# A minibinder on the helical face of a receiver domain

The starting design was a helical minibinder of 64 residues, set against a cyclic-phosphate processing Receiver domain-containing protein from Actinomycetes. All structures and binding outcomes described here came from computation, and none was measured.

Target: MKEDPAAPTPVILGIDDLRPLPRATRIARTSGEGIQLLQEHRDSFIDELWLDHDLGGDDSIMPVVTLMEEAAFNGRPFQIGTIFVHSANPIGAETVVRSLTRWNYQVRRAIA

Starting binder: MSPEERERHSRQLRLLAEQLRREYGRNLSLEDFMALAAERYPEVMRDPEHRGFAEFLYERFFLD

Computed backbone of the complex, before any changes:
């Protein structure tokens, strides 16, 4: 008996205004939705979090990043396996990578 | 300090930074920001860790 059919499905969240992210369990399309989505998972494990810096109009991921940084400052970071940052805005993506890495989140630039 | 109190204090500083950014735009010096934070939340700003966090918030809201 090597498989458990009730094994938990990985929690893969996206915050991206345009990408379909077909592996994602949930996708938020704005920074406000992203904050709400992360707060719904405040006390649970997120296997993957996929971020894009530009969220349409004047909206960006940075309010979400600030929320994550504040959580880490308070000694209770969001529990996330790996954060992937898309490079559609390379300066913005690098800002996100630098910021979250500074607070000891596991952050990668997205390959695809 | 309790974890709940620490979280309340960091939230207070973030909301203040948001408020001051709306009020002053980017036209607020670090010195004036820190003085306003210390005037509004003197107990919070006595803590060196929260002072460091306030300086981080200034970078985020006024320099970035």

Two of the binder's helices formed the interface. From helix 1, R6, E7, S10, R11 and R14 lined up along the target's E70, F73, N74 and R76. From helix 4, E49, H50 and F53 gathered around the target's F73, while F56 and R60 reached its E69. Each variant mutated the best design so far and was compared with it.

## Polar contacts on the two helices

S10→K replaced a serine that hydrogen-bonded to the target's E70 and N74 and rested against its F73. Predicted binding was reduced, and no reliable bound structure emerged. Lysine might seem a good partner for a glutamate, but it was probably too long for this space.

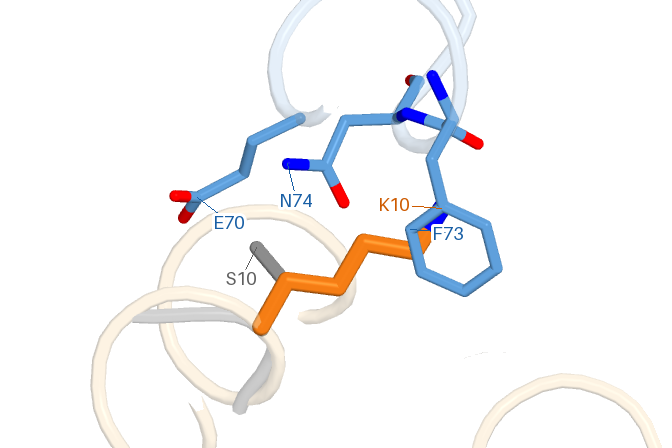
S10→K laid onto the earlier design's pose, with the old side chain gray, the new one orange and the target's E70, F73 and N74 blue. Here and below, any dashes link polar atoms that lie close in one sampled model; the text goes by what most predictions agree on, which may be fewer bonds.

R14→Y + R60→E exchanged two arginines. R14 formed a salt bridge with the target's E70, while R60 paired with its E69, touched M62 and hydrogen-bonded to S99. Together the mutations were predicted to weaken binding, and the binder's placement became uncertain. Both remove a positive charge facing a glutamate, though their effects could not be separated.

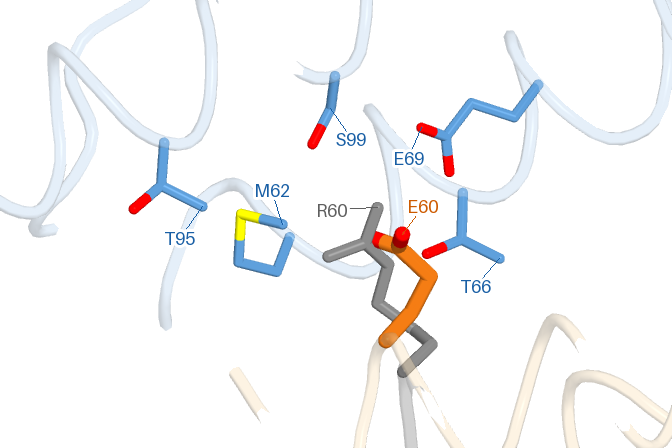
R60→E among the target's M62, T66, E69, T95 and S99.

R60→Y changed only the arginine that linked the target's M62, E69 and S99. This was predicted to be damaging, again without a dependable pose. Tyrosine can pack and hydrogen-bond, so the missing charge opposite the target's E69 is a plausible cause.

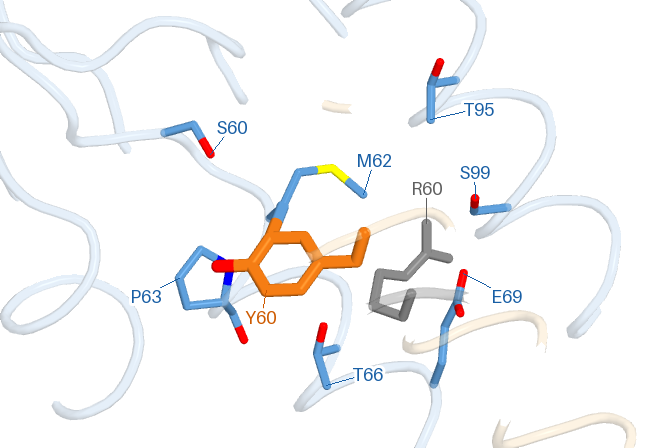
R60→Y with nearby target residues, including M62, E69 and S99.

## The aromatic center and the C-terminus

F53→W enlarged a helix 4 ring that lay against the target's E70 and F73. Predicted binding improved greatly, making this the best design so far. Tryptophan kept both contacts and added the target's E69 and W103, while the binder's F56 gained the target's R102 and W103. The broader ring appeared to bridge the two target aromatics and bury more surface.

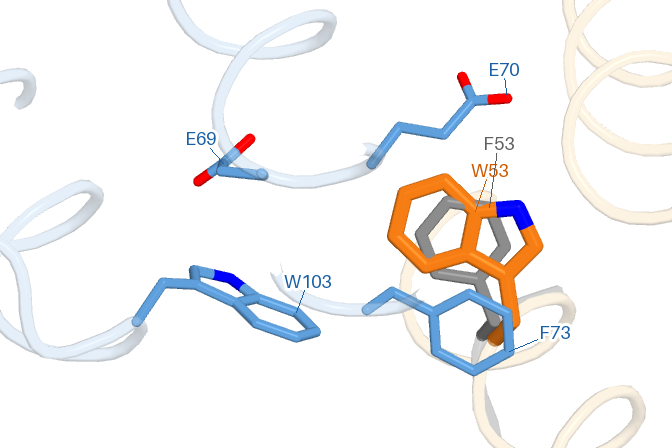
F53→W beside the target's E69, E70, F73 and W103.

D64→E lengthened the binder's C-terminal residue, which had no persistent contact with the target. The mutation was predicted to be advantageous and was carried forward with W53. The glutamate made no lasting contact either, leaving the gain unexplained.

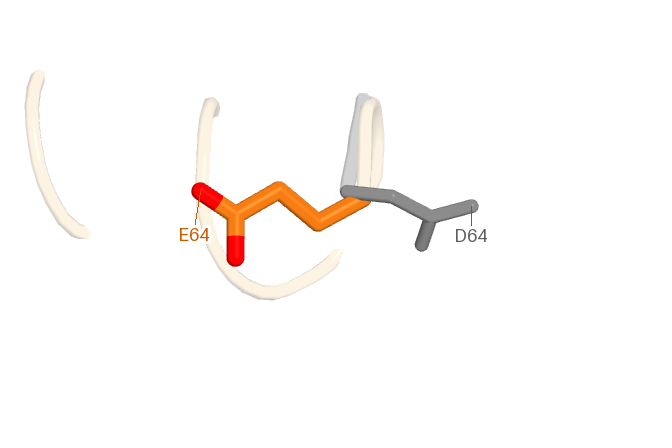
D64→E, with no target residue close enough to be drawn.

## Helix 1 opposite the target's E70

R14→F put an aromatic ring in place of the arginine paired with the target's E70. Predicted binding was sharply reduced. Phenylalanine settled against the target's T66, and the binder's R11 took up a salt bridge with E70. Neither seemed to make up for losing the charge at position 14.

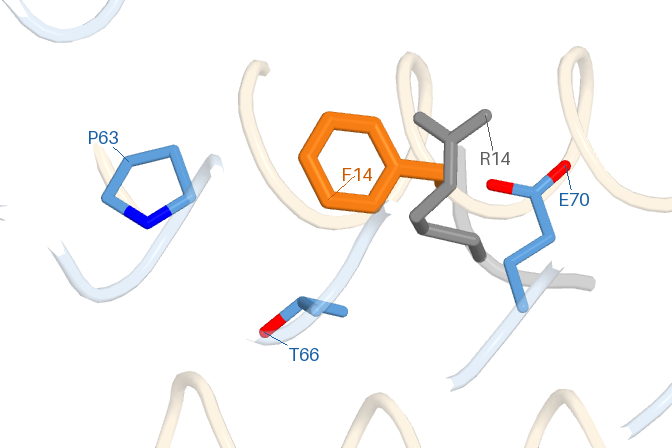
R14→F near the target's P63, T66 and E70.

S10→T added a methyl group to the serine bonded to the target's E70 and N74. Small as it was, the change was predicted to weaken binding greatly. Threonine kept the target's F73 and N74 but lost E70, and the binder's H50 came away from F73. The branch probably crowded a tight junction between the proteins.

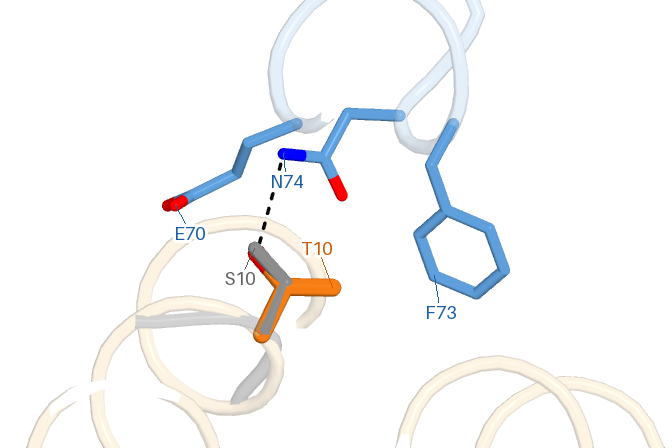
S10→T facing the target's E70, F73 and N74.

## Around the target's F73 and N74

V44→A + E49→D shortened two side chains. V44, in helix 3, had no regular contact with the target, while E49 leaned on the target's F73. Predicted binding was improved, and both mutations joined W53 and E64 in the best design so far. D49 still touched F73, A44 stayed clear, and the binder's E7 lost its salt bridge to the target's R76. These contacts do not explain the gain or show which mutation supplied it.

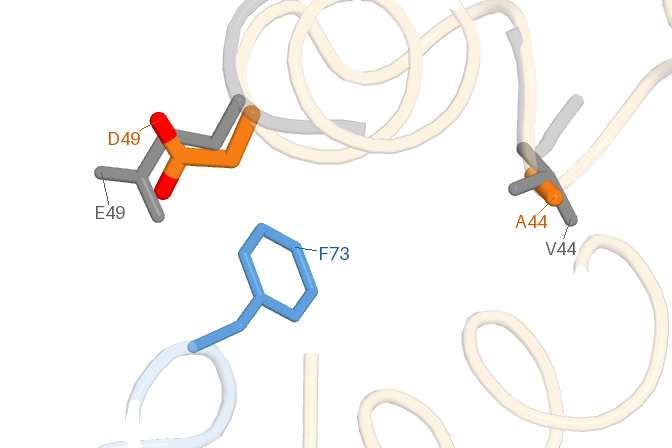
V44→A + E49→D, shown with the target's F73.

S10→R + R60→V altered both ends of the interface: the serine beside the target's E70, F73 and N74, and the arginine contacting its M62, T66, E69 and S99. The pair was predicted to be very damaging, and no trustworthy pose was found. Crowding at position 10, the lost salt bridge at position 60, or both could have been responsible.

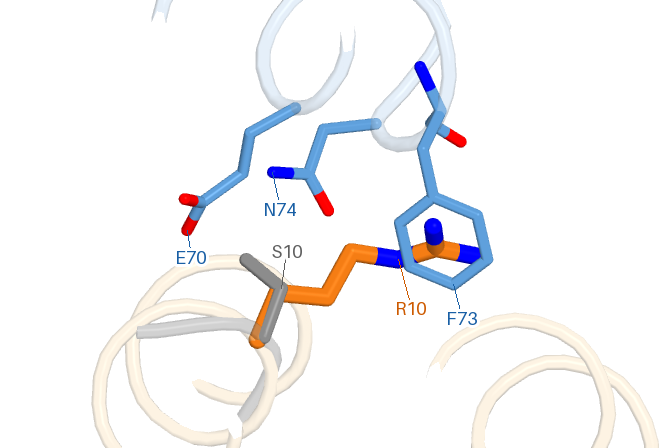
S10→R laid onto the earlier design's pose, with the target's E70, F73 and N74.

E7→R reversed the charge of a residue resting on the target's N74. Predicted binding was essentially unchanged, and the mutation was not kept. Arginine touched N74 too, suggesting that this edge contact depended little on charge.

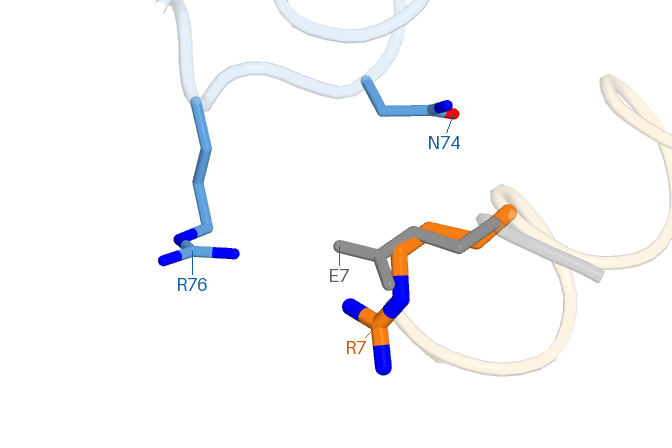
E7→R next to the target's N74 and R76.

## Binder positions 53 and 10

W53→Y swapped the ring spanning the target's E69, E70, F73 and W103 for a smaller, more polar one. This was predicted to weaken binding. Tyrosine held three of those contacts but missed E69. The binder's S10 and R11 also lost their hydrogen bonds to the target's E70, although E7 regained the target's R76. A single ring probably filled the space less completely.

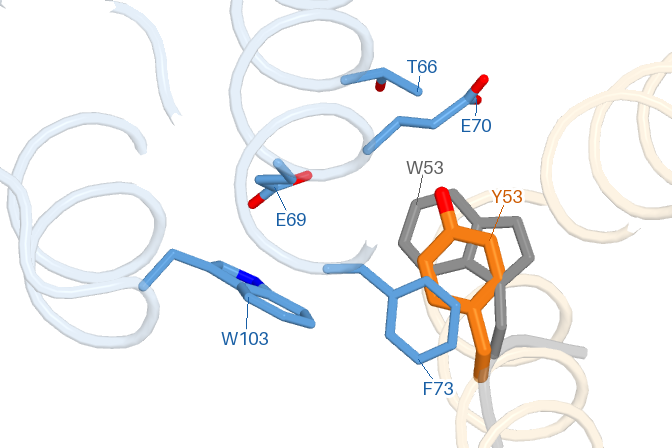
W53→Y among the target's T66, E69, E70, F73 and W103.

S10→T was tried again, now alongside A44 and D49, with the serine still bonded to the target's E70 and N74. Predicted binding was reduced. Threonine touched the target's E70, F73 and N74 but hydrogen-bonded only to N74. The binder's R6 stopped touching N74 and R11 lost its backbone bond to E70, as though the methyl group had nudged helix 1.

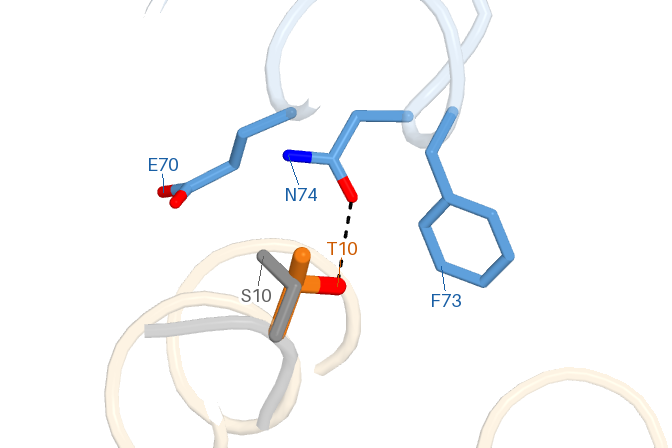
S10→T against the target's E70, F73 and N74.

S10→D placed a short acid where serine bridged the target's E70 and N74. Predicted binding fell steeply, and the complex had no convincing pose. Aspartate is larger than serine and would probably also repel the target's E70.

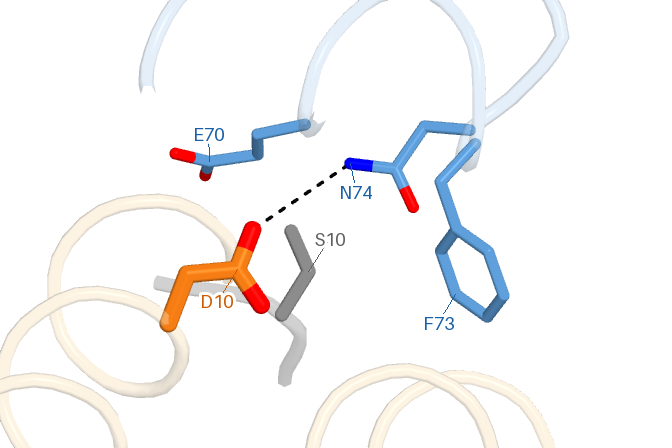
S10→D beside the target's E70, F73 and N74.

W53→F restored the original ring at the position touching the target's E69, E70, F73 and W103. The reversal was predicted to be damaging. Phenylalanine reached only E70 and F73, supporting the idea that tryptophan's extra breadth mattered.

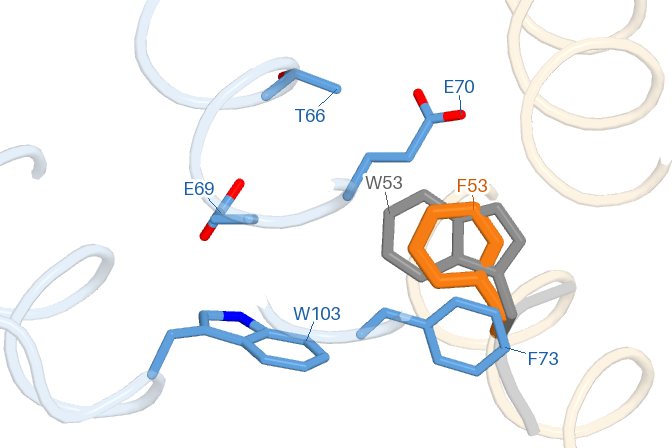
W53→F with the target's T66, E69, E70, F73 and W103.

S10→T + F56→W enlarged both the serine between the target's E70 and N74 and the ring lying on its E69, R102 and W103. Predicted binding was greatly reduced. W56 kept the same partners, and the binder's R14 picked up the target's T66, but T10 and R11 lacked their hydrogen bonds to the target's E70. Threonine had already been unfavorable alone, so the part played by W56 remained uncertain.

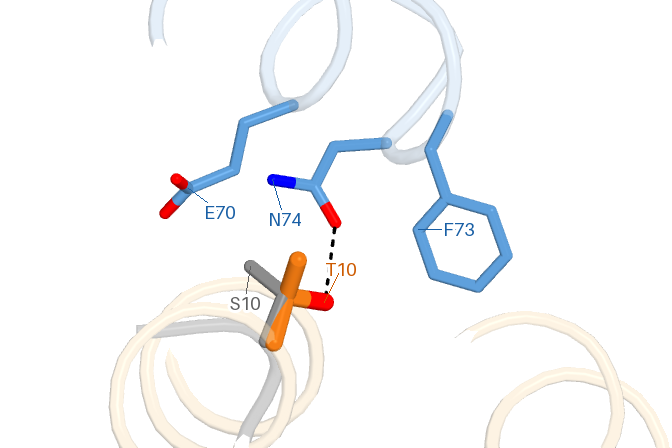
S10→T from the double mutant, with the target's E70, F73 and N74.

## The rim of the interface and helix 1

E59→D shortened a helix 4 glutamate that, in the best design so far, formed a salt bridge with the target's R102. It was predicted to be tolerated, with no clear gain, so E59 stayed. Aspartate made no sustained target contact. The bridge apparently contributed little, as is common for ion pairs exposed to water.

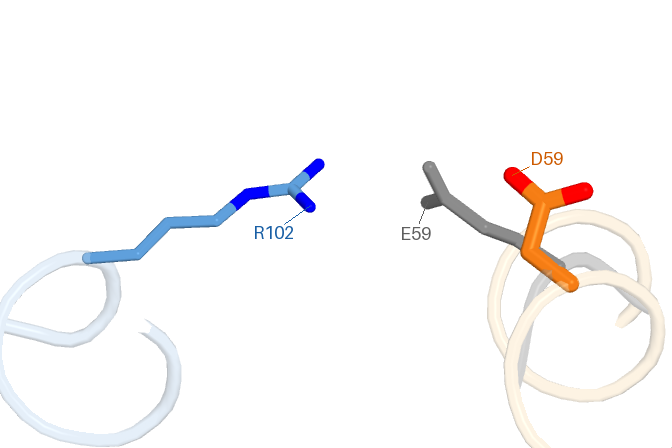
E59→D near the target's R102.

R6→V removed an arginine that lay along the target's F73 and N74 and hydrogen-bonded to the F73 backbone. Predicted binding was about the same, and R6 was retained. Valine touched only N74, and the binder's E7 recovered its bridge to the target's R76. The binder's S10 and R11 lost their hydrogen bonds to the target's E70, so the loss of those bonds alone may not explain the earlier setbacks.

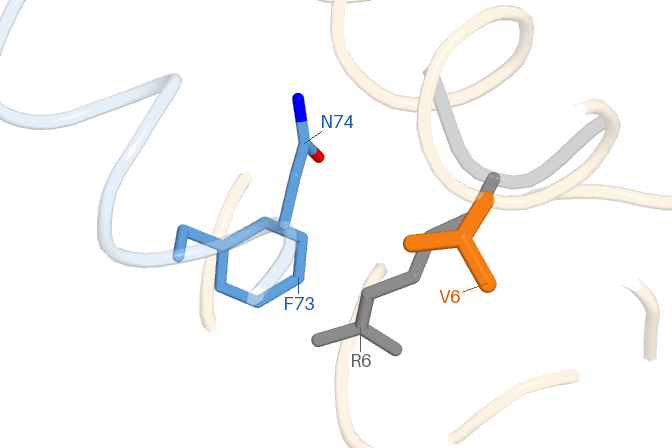
R6→V alongside the target's F73 and N74.

S10→R, this time by itself, replaced the serine nestled among the target's E70, F73 and N74. It was predicted to weaken binding severely and gave no well-defined pose. This mutation alone could therefore account for the result seen when it was paired with R60→V. As with lysine, bulk seemed to outweigh any attraction to the target's E70.

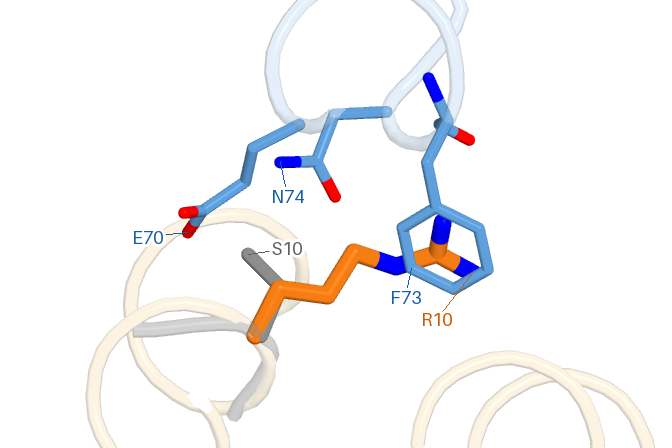
S10→R laid onto the earlier design's pose, near the target's E70, F73 and N74.

R11→S trimmed a residue that hydrogen-bonded to the target's E70 through its own backbone. Predicted binding was effectively unchanged, and the mutation was not adopted. Serine kept that bond, and the binder's R14 also touched the target's T66. A backbone contact would be expected to need little from the side chain.

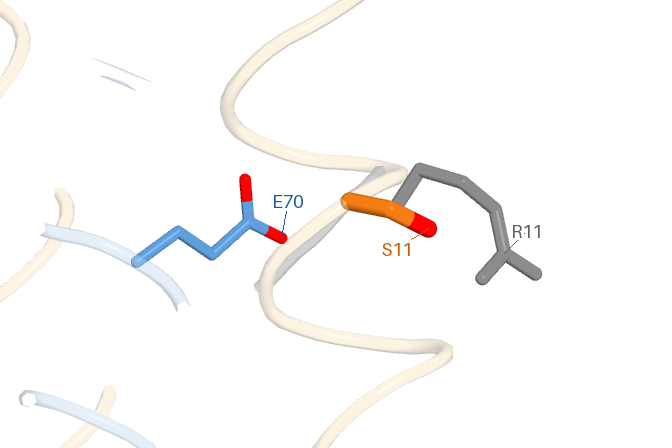
R11→S opposite the target's E70.

## What this surface favors

The best design overall carried V44→A + E49→D + F53→W + D64→E. Its predicted binding was greatly improved over the start, and its interface was modelled with confidence.

Final binder: MSPEERERHSRQLRLLAEQLRREYGRNLSLEDFMALAAERYPEAMRDPDHRGWAEFLYERFFLE

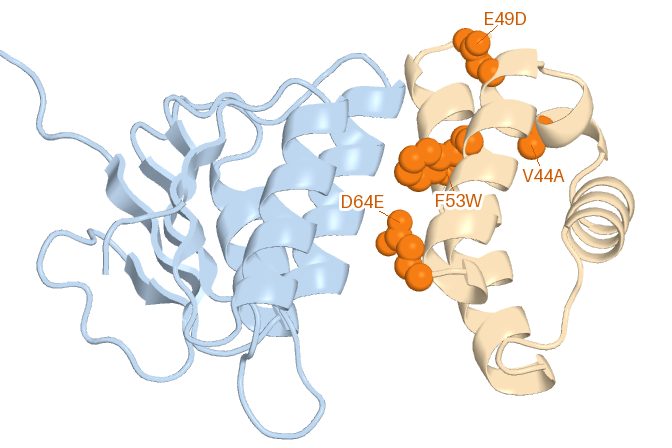
The final complex, with the target pale blue, the binder pale orange and the side chains that differ from the start as orange spheres.

The predictions favor a broad aromatic at binder position 53, spanning the target's E69, E70, F73 and W103. Tryptophan did better there than tyrosine or phenylalanine, with the binder's F56 extending the packing to the target's R102. At position 10 they favor serine, apparently because the gap by the target's E70, F73 and N74 suits only a very small polar side chain. They also favor arginines at positions 14 and 60, opposite the target's E70 and E69.

Binder positions 6, 7, 11 and 59 each accepted a substitution with little predicted effect, while the gains that came with A44, D49 and E64 had no evident source in the contacts. The changes the predictions argue against are a smaller ring at position 53, a branched, long or charged side chain at position 10, and trading the arginine at 14 or 60 for an uncharged aromatic.